The target is a bacterial GDP-mannose pyrophosphatase.

Target sequence: MKSDAFGVRASRSVYRGRILDVHEDTVRLPNGSEDVLEIVRHRGAAAVLPLYGPEDCQAGTGPDVVLLRQYRYAAGGTLWEAPAGKLDEGEAPESCAARELEEEAGIKASRLIPVTTLLTTPGFSDERVHLFLATGLQEGRQALEEHEVIECHRMPLAKAVALVLSGDIVDGKTVSLVLMAAIAPAVWGG

Starting nanobody sequence: QVQLQESGGGLVQAGGSLRLSCAASGSTGIIIDMGWYRQAPGKQRELVAHSSIGGRTKYADSVKGRFTISRDNAKNTVYLQMNSLKPEDTAVYYCNALFISGSFRLYEYWGQGTQVTVSS

All structures and outcomes here are computed predictions, and none has been tested experimentally.

## Round 1: I100V and F104L

Together, the CDR3 substitutions I100V and F104L are expected to hurt binding. In the starting design, which serves as the parent, I100 rests on the target's V161, and F104 covers a hydrophobic patch formed by the target's L157, A158, V161 and A182. Smaller side chains may cover this surface less well, but the variant has no reliable pose to confirm it. The parent stays.

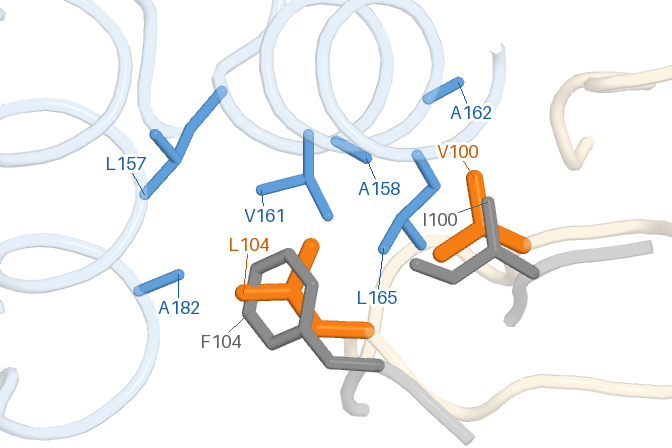
I100V and F104L near target residues L157, V161 and A182, with old side chains in gray, new ones in orange and the target's residues in blue. Dashes in these pictures mark polar contacts in a single prediction; the discussion ignores those that don't recur across predictions.

## Round 2: D33T and G102Y

With D33T in CDR1 and G102Y in CDR3, predicted affinity increases greatly. G102 makes no lasting contact, whereas Y102 lies against the target's G60, T61, P156 and A158. D33 only grazes the target's S166, and T33 has no stable partner. The added aromatic packing is the likelier cause, though removing the charge at 33 may contribute. This variant becomes the parent.

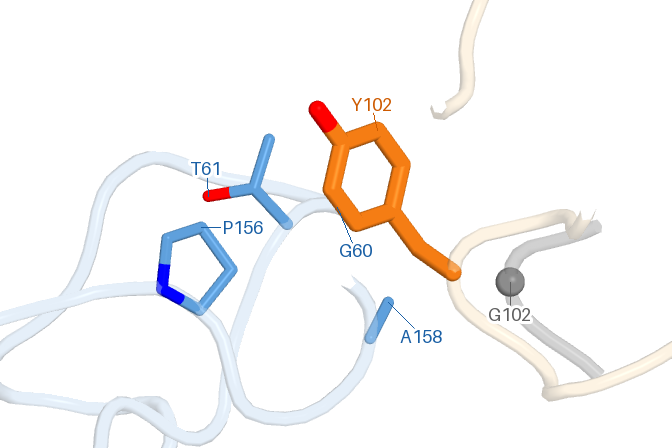
G102Y with target residues G60, T61, P156 and A158.

## Round 3: S52D and I53L

Predicted affinity decreases when CDR2 takes S52D and I53L. S52 hydrogen-bonds to the target's D168, and aspartate instead brings a like charge close to it, probably causing repulsion. L53 still meets the target's A162 and L163 but loses K159. Gains elsewhere, including a salt bridge from the binder's R56 to D168, do not compensate, and the parent is kept.

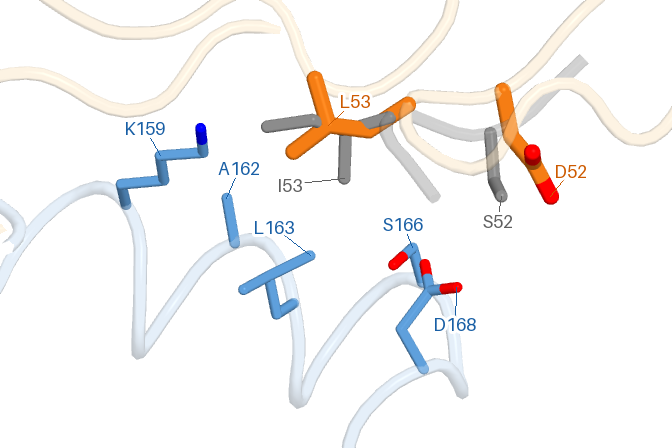
S52D and I53L beside target residues K159, A162, L163 and D168.

## Round 4: Y102I and F104L

Y102I and F104L, which remove aromatic rings from CDR3, are expected to hurt. I102 merely brushes the area the tyrosine covers, and L104 keeps the target's A158 and A182 while losing L157 and V161. Both replacements are hydrophobic, which suggests that size and shape also matter here. Neither is kept.

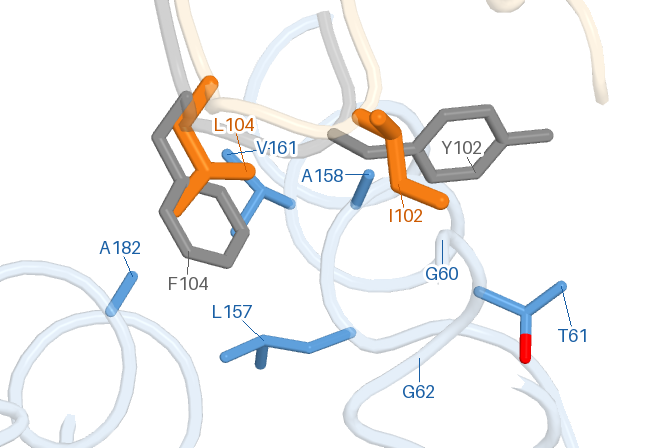
Y102I and F104L with target residues G60, T61, L157, A158, V161 and A182.

## Round 5: I30D and G55P

Combining I30D in CDR1 with G55P in CDR2 sharply decreases predicted affinity. In the parent, I30 sits against the target's A158 and K159, while G55 hardly meets the target's D168. The variant cannot be placed with confidence. Aspartate may forfeit nonpolar packing despite the nearby lysine, and proline may distort the loop. The parent stands.

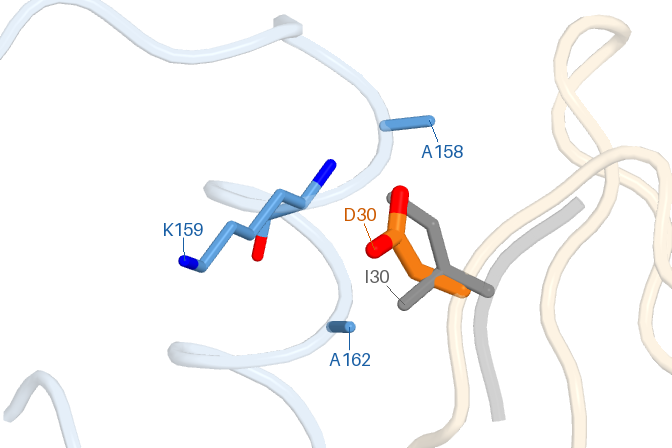
I30D near target residues A158, K159 and A162.

## Round 6: Y102P and L106I

The CDR3 pair Y102P and L106I is expected to hurt. Proline gives up the tyrosine's contacts with the target's G60, T61, P156 and A158. I106 sits more firmly on the target's L165 than leucine does, and the binder's R56 gains the target's G167, but losing the ring seems to outweigh these gains. The pair is dropped.

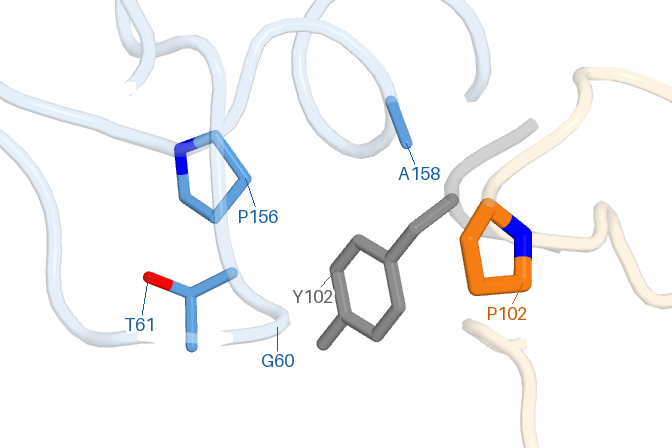
Y102P with target residues G60, T61, P156 and A158.

## Round 7: I100Y and Y102H

A large decrease in predicted affinity follows I100Y and Y102H in CDR3. No dependable pose emerges, so only the old contacts offer clues. Tyrosine may be too bulky where I100 meets the target's V161, and the smaller, more polar histidine may replace Y102 poorly against the target's P156 and A158. The parent is unchanged.

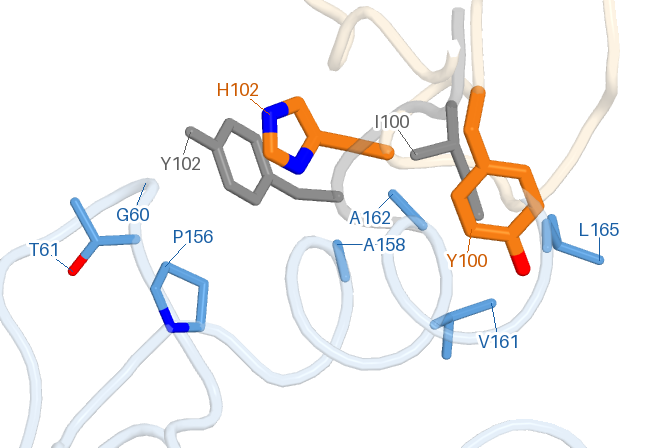
I100Y and Y102H among target residues T61, P156, A158 and V161.

## Round 8: I32L, G54N and Y102A

I32L, G54N and Y102A, one in each CDR, are expected to hurt badly. The parent's I32 nestles against the target's A162, L165 and S166, and its G54 backbone hydrogen-bonds to the target's D168. The variant's pose is too uncertain to show what survives. Removing the ring at 102 is a plausible cost, but the effects cannot be separated, and all three are discarded.

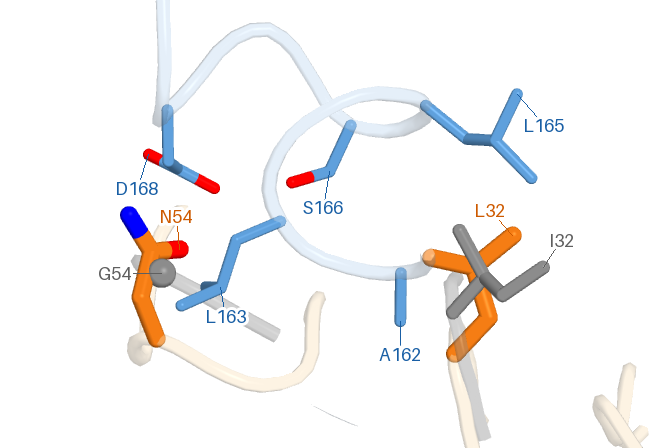
I32L and G54N with target residues A162, L165, S166 and D168.

## Round 9: I53S, F104Y and L106I

Predicted affinity increases with I53S in CDR2 plus F104Y and L106I in CDR3. I53 lies against the target's K159, A162 and L163, whereas serine keeps A162 and hydrogen-bonds to K159 through both backbone and side chain. Y104 covers the same patch as phenylalanine, I106 settles onto the target's L165, and the binder's R56 gains a salt bridge to the target's D168. Any of these could contribute, and all three substitutions enter the new parent.

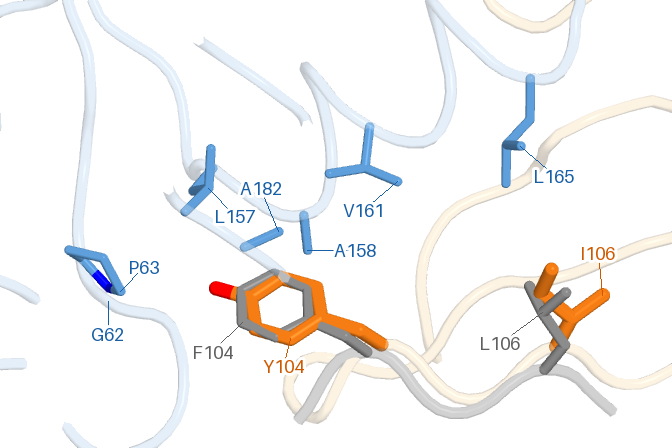
F104Y and L106I beside target residues L157, A158, V161, L165 and A182.

## Round 10: I32F and R56V

I32F in CDR1 and R56V in CDR2 are expected to hurt considerably. F32 reaches the same target residues as isoleucine. Valine, however, loses the arginine's salt bridge to the target's D168 and its hydrogen bond to the backbone of the target's S166. The binder's S53 also lets go of the target's K159 and A162, suggesting that CDR2 loosens more widely. The parent is retained.

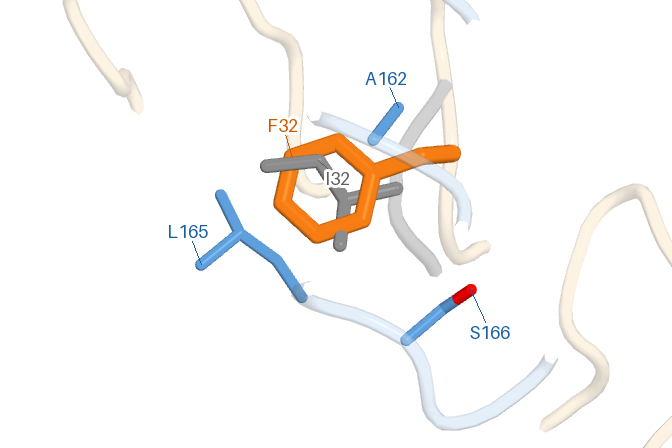
I32F with target residues A162, L165 and S166.

## Round 11: S53D, Y102G and Y104F

With S53D and the reversions Y102G and Y104F, predicted affinity decreases steeply. D53 forms a salt bridge with the target's K159 in place of the serine's contacts, while the binder's R56 loses its bridge to the target's D168. F104 holds the same patch as tyrosine, but G102 only skims the target's A158. The missing ring at 102 is probably a major cost, and the variant is set aside.

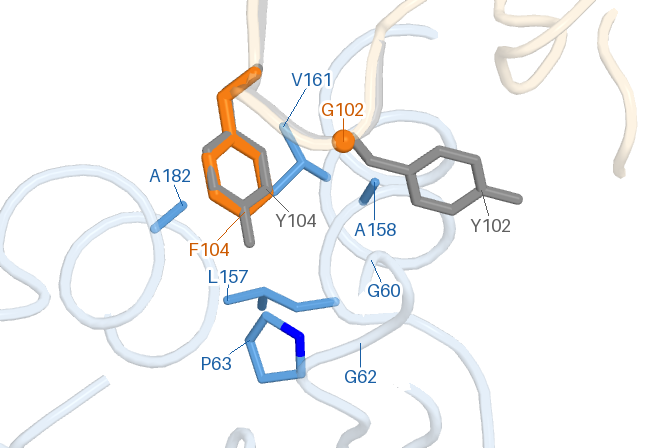
Y102G and Y104F near target residues G60, L157, A158, V161 and A182.

## Round 12: Y102S and Y104M

Making Y102S and Y104M in CDR3 is expected to hurt. Serine leaves the target's T61 and P156 and scarcely reaches A158. Methionine retains the target's L157, A158 and A182 but misses V161. Broad, rigid rings appear to cover these surfaces better than short or flexible chains, and the parent keeps both tyrosines.

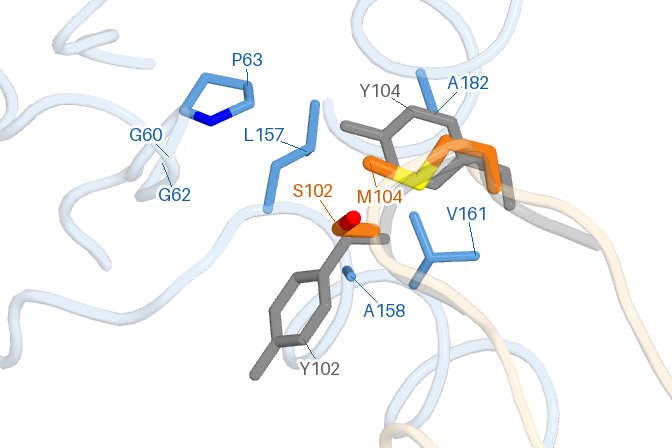
Y102S and Y104M with target residues G60, L157, A158, V161 and A182.

## Round 13: S52Y and G54F

Predicted affinity decreases greatly with S52Y and G54F in CDR2. Both original residues hydrogen-bond to the target's D168, and these bonds give way to packing, of Y52 against the target's S166 and F54 against its W80. The binder's S53 also loses the target's K159 and A162. Two large rings so close together may push the loop out of position. The parent stays.

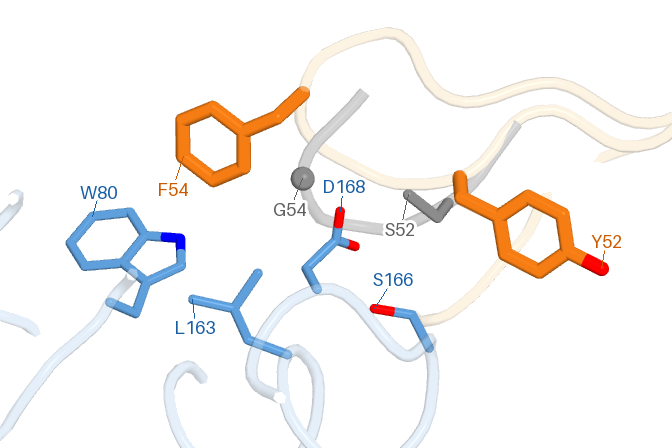
S52Y and G54F among target residues W80, L163, S166 and D168.

## Round 14: G54R, R56N and Y102L

G54R and R56N in CDR2, with Y102L in CDR3, are expected to hurt severely. R54 leans on the target's L163 but loses the backbone bond to its D168. N56 still bonds to the backbone of the target's S166, yet cannot form a salt bridge. L102 makes only glancing contact, and the binder's S53 loses its hold on the target's K159. The damage seems spread over both loops, and nothing is carried forward.

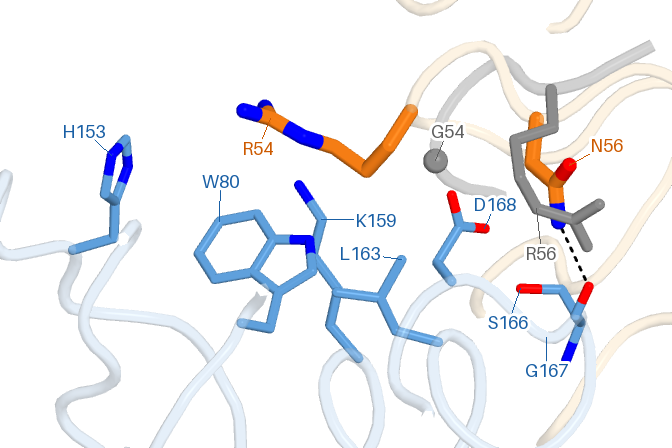
G54R and R56N with target residues K159, L163, S166 and D168.

## Round 15: Y104D and I106M

The CDR3 substitutions Y104D and I106M bring a large decrease in predicted affinity. In the parent, Y104 covers the target's L157, A158, V161 and A182, and I106 meets its L165. The variant has no trustworthy pose, but burying a carboxylate on that nonpolar patch would probably be costly. Methionine's share is unknown, and both are rejected.

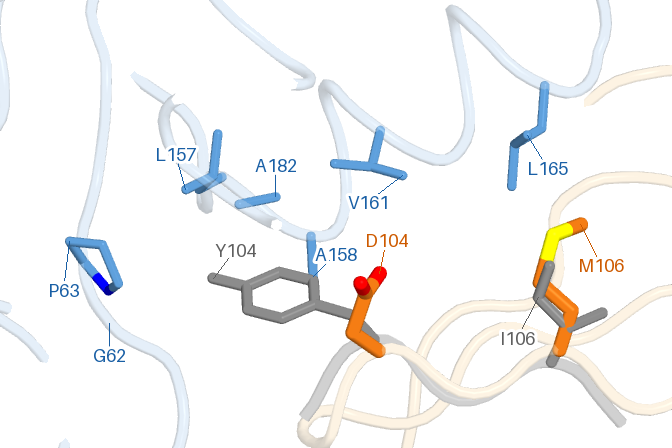
Y104D and I106M laid onto the parent's pose, beside target residues L157, V161, L165 and A182.

## Round 16: S53L and G55A

In CDR2, S53L with G55A is expected to hurt. Leucine rests against the target's K159 and L163 but loses the serine's hydrogen bonds to K159, and the binder's I100 slips off the target's A162. A55, like glycine, only grazes the target's D168. This suggests that hydrogen bonding is worth more than bulk at 53, although alanine could also restrict the loop. The parent stands.

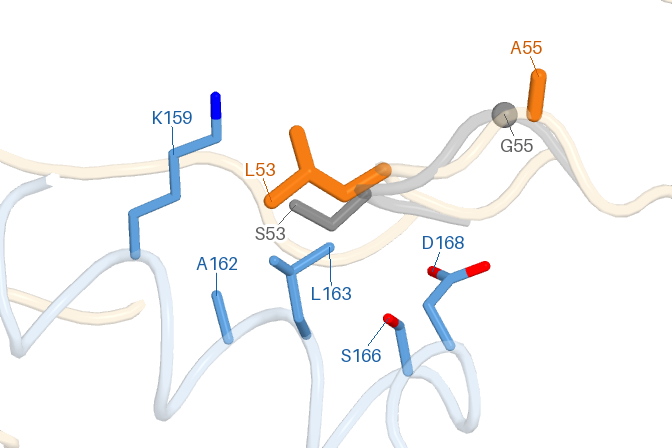
S53L and G55A near target residues K159, A162, L163 and D168.

## Round 17: I31L and G54L

With I31L in CDR1 and G54L in CDR2, predicted affinity increases. Position 31 just brushes the target's A162 either way. L54 trades the glycine's backbone hydrogen bond for packing against the target's W80, L163 and D168, and the binder's T33 now meets the target's S166. The new packing seems to outweigh the loss of the binder's R56 salt bridge and of some S53 contacts. L54 is the likelier contributor, and both substitutions join the parent.

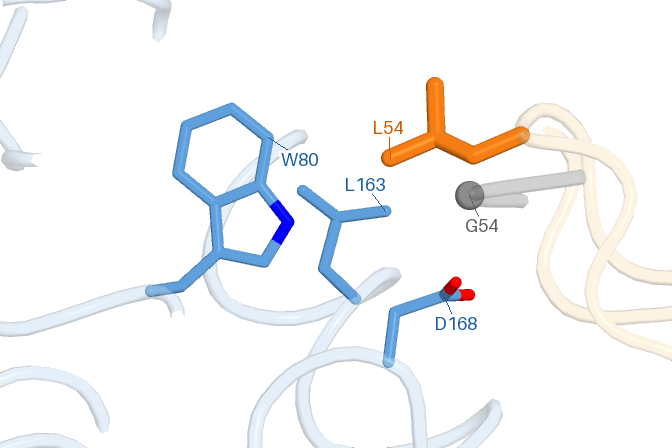
G54L with target residues W80, L163 and D168.

## Round 18: I30S and T33S

I30S and T33S in CDR1 are expected to hurt greatly. The parent's I30 lies on the target's A158 and K159, and its T33 on the target's S166. Serine removes nonpolar surface at both positions, which may undo that packing, though the variant cannot be reliably placed. As in round 5, I30 is a suspect without being isolated. The parent is kept.

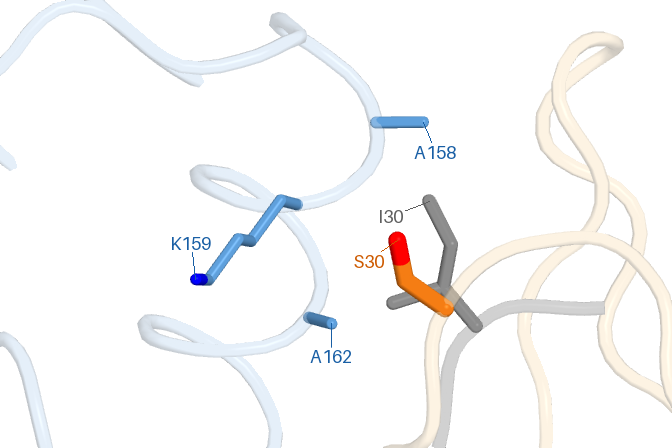
I30S beside target residues A158, K159 and A162.

## The final design

The best design is the parent from round 17, with a predicted affinity far above the starting design's and a confidently modelled interface. It carries I31L, D33T, I53S, G54L, G102Y, F104Y and L106I.

Final sequence: QVQLQESGGGLVQAGGSLRLSCAASGSTGILITMGWYRQAPGKQRELVAHSSSLGRTKYADSVKGRFTISRDNAKNTVYLQMNSLKPEDTAVYYCNALFISYSYRIYEYWGQGTQVTVSS

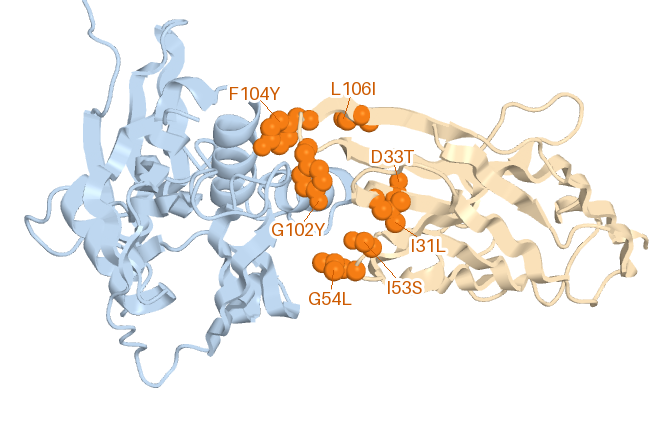
The final complex, with the target in pale blue, the binder in pale orange and side chains that differ from the start as orange spheres.

## What this target wants

The predictions favor a binder that covers the target's helix from L157 to S166 with mostly hydrophobic side chains: isoleucines at 30, 32, 100 and 106, and aromatic rings at 102 and 104. Tyrosine at 102 reaches the target's T61, P156 and A158, and every variant that replaces it fares worse. At 104, phenylalanine and tyrosine cover the same patch.

In CDR2, the predictions favor serines at 52 and 53 to hydrogen-bond with the target's D168 and K159 respectively, and arginine at 56 beside the target's G167 and D168. Position 54 can take a leucine that reaches the target's W80 and L163, even though variants with other replacements there fare poorly alongside other changes.

Because substitutions always come in groups, these preferences remain inferences. The predictions argue against negative charge at 52 or 104, small polar residues at 30, paired rings at 52 and 54, shortening R56, and removing the ring at 102 or 104.